# Changes to a nanobody directed at an Ideonella nuclear transport factor 2 family protein

The nanobody covered a largely hydrophobic surface, formed by strands and neighboring helices, on a nuclear transport factor 2 family protein from an unclassified Ideonella. Its CDR3 loop lay against aromatic and aliphatic side chains, while framework residues met an adjoining strand and loops.

Target sequence: MTAGLSLASLPRRFARPLLAACMACLPALAAAATTEEELRAVEDQRQEAIRIQDFATLGRIYAPEFVAVDGSGQVIDRSQLFQVFAKGGSAQKFSTDEIRVLDLGETAVFIGRLVARAPTGVITYSARFSHVFVRRDGHWLCVSGQSTTIPEP

Starting nanobody sequence: QVQLVESGGGSVQAGGSLRLSCAASGYTLSGYDVAWFRQAPGKGDERVAVIDLSSGTTNYADSVKGRFTISQDNAKNTVYLQMNSLKPEDTALYYCASIRDGGGFVPFTNWGQGTQVTVSS

This is the structural model for those sequences.
Amino acid sequence: MTAGLSLASLPRRFARPLLAACMACLPALAAAATTEEELRAVEDQRQEAIRIQDFATLGRIYAPEFVAVDGSGQVIDRSQLFQVFAKGGSAQKFSTDEIRVLDLGETAVFIGRLVARAPTGVITYSARFSHVFVRRDGHWLCVSGQSTTIPEP
Amino acid sequence: QVQLVESGGGSVQAGGSLRLSCAASGYTLSGYDVAWFRQAPGKGDERVAVIDLSSGTTNYADSVKGRFTISQDNAKNTVYLQMNSLKPEDTALYYCASIRDGGGFVPFTNWGQGTQVTVSS
């Protein structure tokens, strides 16, 4: 048992079966999540929030100033995107794979493949999309994005 | 309640014709892409025809070009697949799916249970 709080030094038993007690080592010993790990978690939250129509969570993911280019080439804001999400609620099953994250420090670009599958397993729709995130007050906020439908082979 | 329902399948002899229907209820197909897929034993799933209901643009698999025609009837909220010059190789379960790009950030996808087409020699 090696803990930073045992000063001078314990004996305790070291052998220690220590403890006991704290076993709680300092939180600083835990590895920090990478930007990719953080943004994968945000994408999972986004998909769940869309599925259950949790617009409070969606409002914490998408910045108020969000603006994107949709698959038809229109520029849309956050309110317009949320109207789209509201229409597509409960029947949808989709996933995101082929993820690539460009970590630029206070900015990151998340690229993924959005996939919808029929119960037979066939892909009925897929698109390549990007989300641009900025770190603000310790959180990632999506400020922009774009998508393009993937043609069938 | 949102549904897609296929109909018009059945048995036909080679060289014959069938028309499949894909009818939506609980939502309007306008603004969607509608695709017909088929699943045959030993061949996996194939997307045979697609129509973009906003533009009317159509696309076909090479295996069915010139023989199959996809079309819509907006008043009936229905998409059709006219299948002519049928071959035994066209034997499959046919199902339709409606697909709309949700701005590229969520798909709108529904599909039916399918209708069987059997083409005998």
């Amino acid at each position: 048992m090696t803990a930073g709080l045992s000063l001078a030094s314990l004996p305790r038993r070291f052998a220690r079966p220590l403890l006991a007690a704290c076993m709680a080592c300092l939180p600083a010993l835990a590895a920090a999540a990478t930007t990719e790990e953080e943004l994968r978690a945000v994408e999972d939250q986004r998909q769940e929030a869309i599925r259950i129509q949790d617009f409070a969570t969606l409002g914490r993911i998408y910045a108020p100033e969000f603006v994107a280019v949709d698959g038809s080439g229109q520029v849309i804001d956050r309110s317009q995107l949320f109207q789209v999400f509201a229409k597509g609620g409960s029947a949808q099953k989709f996933s995101t794979d082929e993820i690539r994250v460009l970590d630029l420090g206070e900015t990151a670009v998340f690229i993924g493949r959005l996939v919808a599958r029929a119960p037979t397993g066939v892909i009925t729709y897929s698109a390549r999309f990007s989300h641009v995130f900025v770190r603000r007050d310790g959180h990632w906020l999506c400020v922009s994005g774009q998508s393009t439908t993937i043609p069938e082979p | 309640q949102v549904q897609l329902v296929e109909s018009g399948g059945g048995s036909v002899q080679a060289g014959g014709s069938l028309r499949l229907s894909c009818a939506a209820s609980g939502y309007t197909l306008s603004g969607y892409d509608v695709a017909w897929f088929r699943q045959a034993p030993g061949k996996g799933d194939e997307r045979v025809a697609v129509i973009d209901l906003s533009s009317g643009t159509t696309n076909y698999a090479d295996s069915v070009k010139g023989r199959f025609t996809i079309s819509q009837d907006n008043a009936k909220n229905t998409v059709y697949l006219q299948m002519n010059s049928l071959k035994p190789e066209d034997t499959a379960l046919y199902y339709c799916a409606s697909i709309r790009d949700g701005g590229g950030f969520v798909p709108f996808t529904n599909w039916g249970q399918g209708t069987q087409v059997t083409v005998s020699s």

All structures and binding outcomes were computed, and none was measured. Numbering ran sequentially along each chain, without an antibody scheme. Each variant was built from and compared with the current lead, initially the starting nanobody.

## I99->E and F108->I

In CDR3, I99 rested on target T124 and Y125, and F108 on target V84 and G88. Replacing them with glutamate and isoleucine was computed to be unfavorable, and the starting design was kept. No reliable pose emerged. A charge at a packed position may have been costly, but neither change was tested alone.

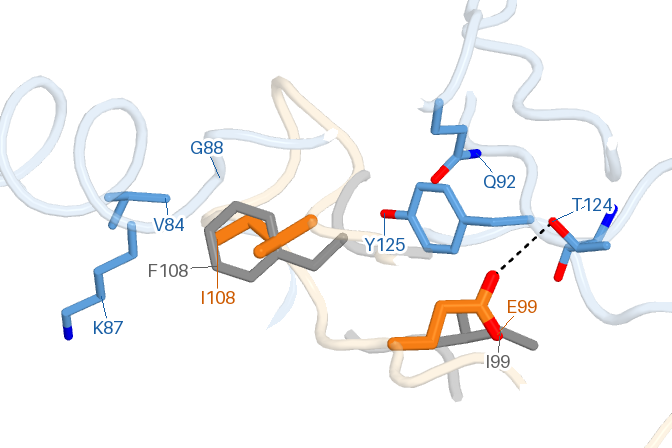
I99->E and F108->I, with old side chains gray, new ones orange, and target residues including V84, G88, T124 and Y125 blue. In every panel, a dashed line is a polar contact in that particular model; the text goes by what most predictions agree on, which may be fewer bonds.

## P107->V

Valine replaced CDR3 P107, which sat against target F94, L114, A116 and Y125. The change was computed to be strongly favorable, and this variant became the current lead. V107 touched the same four residues, while binder F108 left target V84. The contacts did not explain the gain, although valine may have relaxed the backbone while preserving hydrophobic packing.

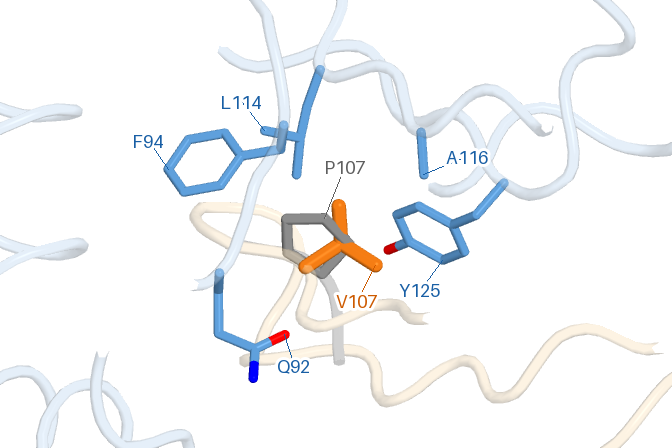
P107->V beside target F94, L114, A116 and Y125.

## V107->P and F108->R

Proline returned in place of V107 on that hydrophobic patch, and arginine replaced F108, which now contacted target F85, G88 and Q92. The pair, computed to be strongly unfavorable, was dropped. The binder could not be placed with confidence. Undoing the earlier gain may have sufficed, leaving arginine's effect unclear.

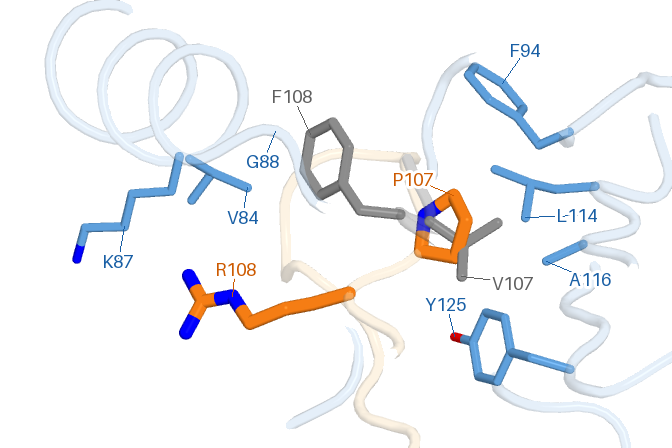
V107->P and F108->R near target K87, G88, F94 and Y125.

## F105->L and F108->R

The same arginine change was paired with leucine at CDR3 position 105. F105 had nestled among target A68, L81, F129, H131 and neighbors, its backbone hydrogen-bonded to target R46. The computed outcome was strongly unfavorable, so the current lead stood. No dependable pose resulted. Leucine possibly underfilled the pocket, though arginine could also have been responsible.

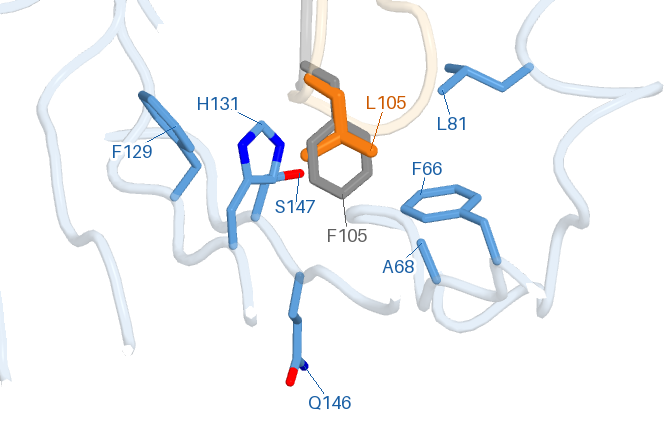
F105->L among target F66, A68, L81, F129 and H131.

## V107->P and T109->F

Reversion of V107, beside target F94 and L114, accompanied phenylalanine at CDR3 position 109. T109 had touched target A116 and made a backbone hydrogen bond to target Q92. This variant was computed to be strongly unfavorable and was discarded. Its placement was uncertain, and the likely cost of proline obscured any effect of phenylalanine.

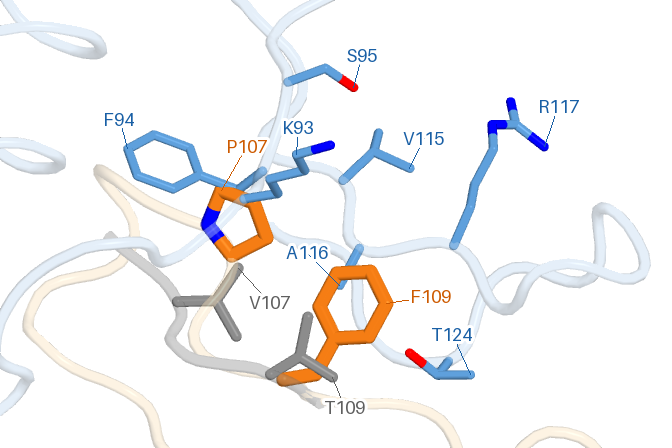
V107->P and T109->F, laid onto the earlier design's pose, near target F94, A116 and T124.

## V107->L and F108->P

Leucine replaced V107, next to target L114 and Y125, and proline replaced F108, next to target F85, G88 and Q92. Together they were computed to be strongly unfavorable, and neither was retained. No convincing complex was predicted. The longer side chain may have crowded the patch, or proline may have distorted the loop.

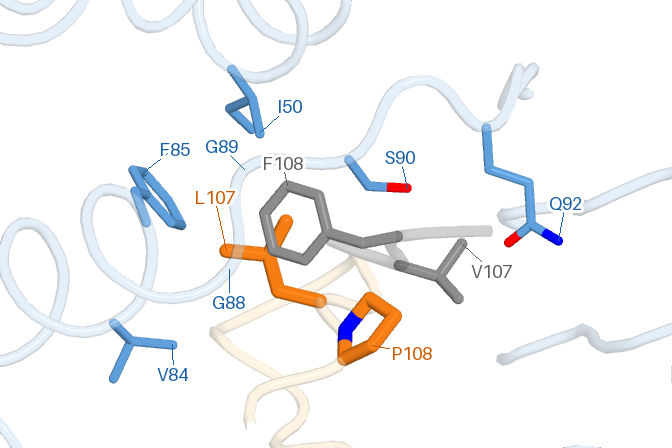
V107->L and F108->P with target I50, F85, G88 and Q92.

## G104->T and F105->K

CDR3 G104, whose backbone hydrogen-bonded to target S147, became threonine, while F105, in its pocket by target L81 and H131, became lysine. With a strongly unfavorable computed result, the current lead was unchanged. The pose was unresolved. Burying a charge and losing glycine's flexibility were both plausible penalties.

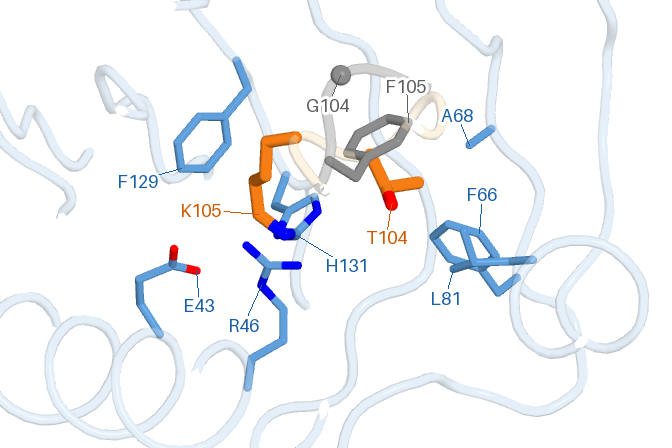
G104->T and F105->K near target R46, L81, F129 and H131.

## D52->Q and F108->Q

Glutamine replaced both D52 in CDR2, which had no consistent target contact, and F108, which lay on target F85, G88 and Q92. This combination was computed to be strongly favorable and became the current lead.

The pose shifted, with Q52 only grazing target T149 and Q108 brushing target V84, K87 and Q92. Binder R47 gained a hydrogen bond to the target P151 backbone, and binder S54 reached target S72, while some framework packing was lost. The benefit may have come from this reseating, and could not be assigned to either glutamine.

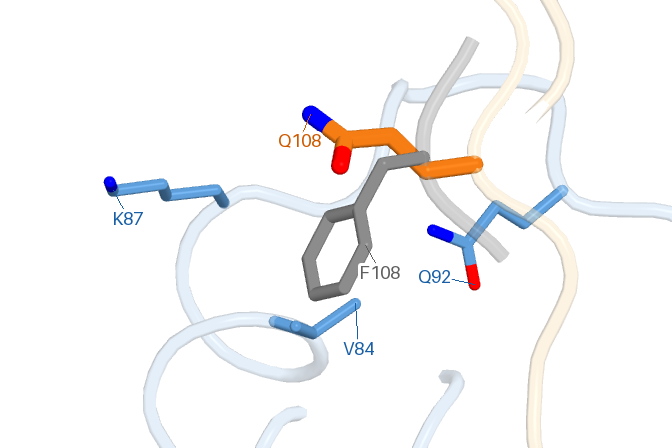
F108->Q near target V84, K87 and Q92, with the old binder laid onto the new pose.

## I99->L

I99, packed against target T124 and Y125, was exchanged for its isomer leucine. The exchange was computed to be strongly unfavorable, so isoleucine stayed. L99 kept only target Y125, and the binder moved. Despite new contacts elsewhere, framework F37 left target V122, and framework R47 lost hydrogen bonds to the target T124 and P151 backbones. Isoleucine's branching near the backbone probably helped seat this region.

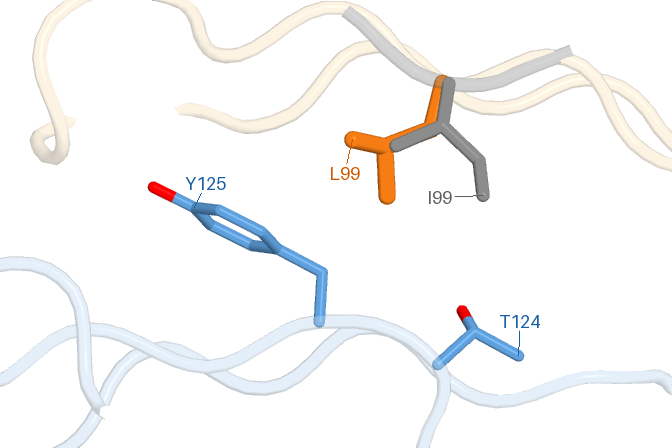
I99->L beside target T124 and Y125, with the old binder laid onto the new pose.

## R100->N and Q108->W

CDR3 R100, lightly touching target D70 and V84, became asparagine, and Q108, skimming target V84, K87 and Q92, became tryptophan. The variant was set aside after a strongly unfavorable computed outcome. N100 had no lasting contact, whereas W108 pressed against target I50, F85 and G88. The shifted binder lost packing on target S72, P151 and P153. Tryptophan's bulk may have displaced it, or arginine's charge near target D70 may have mattered.

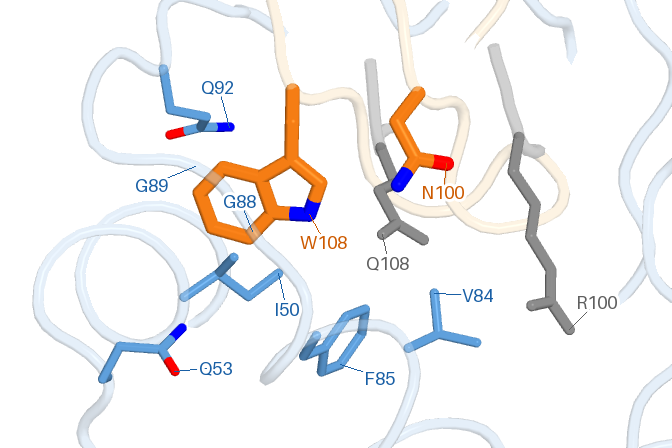
R100->N and Q108->W with target I50, V84, F85 and G88.

## V106->T

Threonine replaced CDR3 V106, which leaned on target V84 and F85. The effect was computed to be roughly neutral, and valine was kept. T106 contacted target F85 and F94, while binder R47 lost its hydrogen bond to target T124. The similar branched shape apparently made a hydroxyl tolerable.

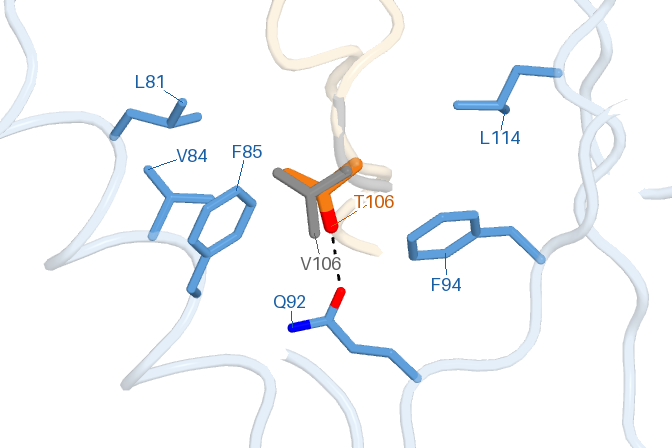
V106->T beside target V84, F85 and F94.

## F105->Y

This change added a hydroxyl to F105, then surrounded by target Y62, F66, L81, F85, H131, C142 and G145. Tyrosine was computed to be strongly unfavorable and was not adopted. No trustworthy pose remained, suggesting that the mostly nonpolar pocket lacked room or a hydrogen-bond partner for the hydroxyl.

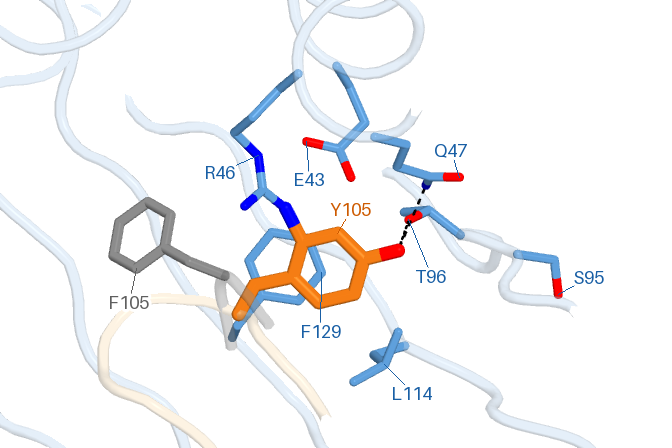
F105->Y with target E43, R46, L114 and F129.

## Q52->T and G104->V

Q52, just reaching target T149, became threonine, and G104, hydrogen-bonded to target S147, became valine. The computed effect was strongly unfavorable, leaving the current lead in place. T52 made no stable contact, and V104 met target D70, I76 and L81 in an altered pose that cost binder R47 its bonds to target T124 and P151. Accommodating valine may have moved the loop, although its effect was not isolated.

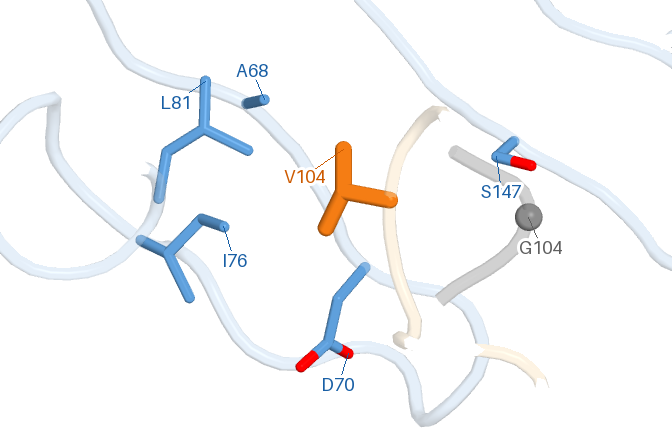
G104->V near target D70, I76, L81 and S147, with the old binder laid onto the new pose.

## D33->V and G104->Y

Valine replaced CDR1 D33, in marginal contact with target Y125 and T149, and tyrosine replaced G104 beside target S147. These changes were computed to be strongly unfavorable and were abandoned. The binder's position was poorly defined. As with threonine and valine, a side chain at 104 may not have fitted.

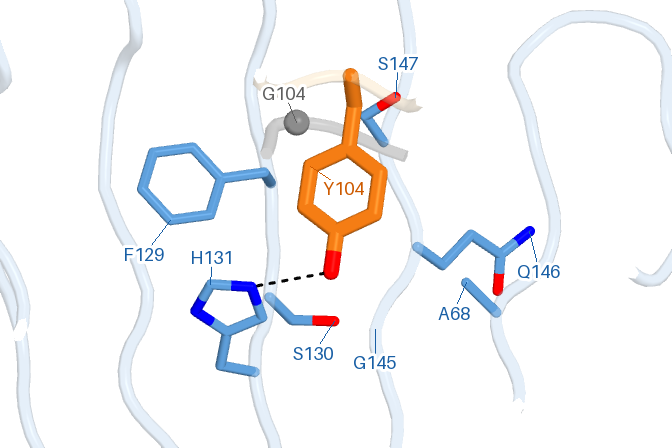
G104->Y among target A68, F129, H131 and S147.

## D33->T and G102->Y

D33, near target Y125 and T149, became threonine, while CDR3 G102, loosely adjoining target D70, I76 and L81, became tyrosine. Computed to be favorable, the variant became the current lead. T33 settled against target Y125, and Y102 against target I76 and V84. CDR2 gained packing on target P151 and E152, although contacts with target S72 and P153 lapsed. Better coverage of nonpolar surface by either new side chain may have helped.

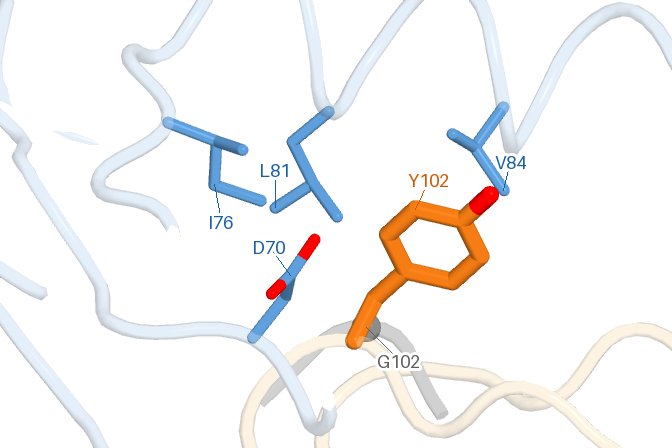
G102->Y beside target D70, I76, L81 and V84.

## G103->Q

Glutamine replaced CDR3 G103, whose backbone hydrogen-bonded to target H131. This was computed to be strongly unfavorable, and glycine was retained. Q103 packed among target F66, A68, L81 and G145 and hydrogen-bonded to the target V69 and Q146 backbones. However, binder D101, Y102 and F105 lost interactions with target G71, I76 and A68, respectively. Glutamine probably competed for the F105 pocket, making contacts at its neighbors' expense.

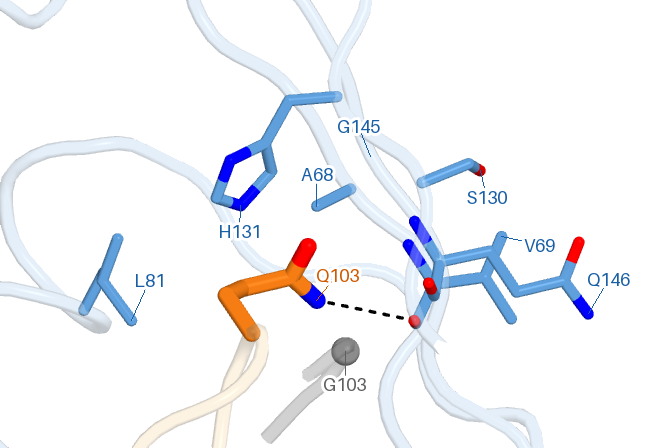
G103->Q among target A68, V69, L81, H131 and Q146.

## D33->T, D52->Q, G102->Y, P107->V and F108->Q combined

The best design carried these changes. It was computed to be strongly favorable relative to the start, with a confidently predicted interface.

Final nanobody sequence: QVQLVESGGGSVQAGGSLRLSCAASGYTLSGYTVAWFRQAPGKGDERVAVIQLSSGTTNYADSVKGRFTISQDNAKNTVYLQMNSLKPEDTALYYCASIRDYGGFVVQTNWGQGTQVTVSS

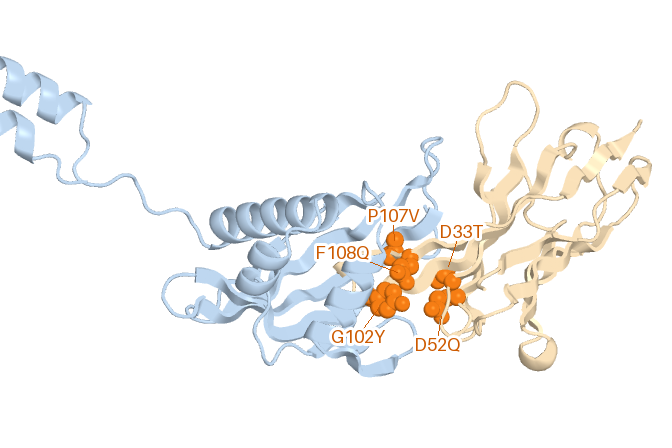
The final complex, with the target pale blue, the binder pale orange, and side chains differing from the start as orange spheres.

The predictions favored a CDR3 with phenylalanine at 105 in the pocket lined by target F66, L81 and H131, preceded by glycines at 103 and 104. They preferred branched hydrophobic residues around target Y125, specifically isoleucine at 99 and valine at 107, while 106 accepted valine or threonine. Binder Q52 with Q108, and T33 with Y102, were supported only as pairs. Around this core, binder R100 formed a salt bridge with target D70, binder D101 hydrogen-bonded to target G71, Y125 and S147, and framework R47 to the target T124 and P151 backbones.

The predictions disfavored tyrosine at binder position 105, leucine at 99, proline at 107 and glutamine at 103. Side chains at 104, leucine or lysine at 105, and arginine or tryptophan at 108 also appeared best avoided, though each was tried only alongside another change. Added local contacts often brought no predicted benefit when the rest of the loop or the framework lost its hold.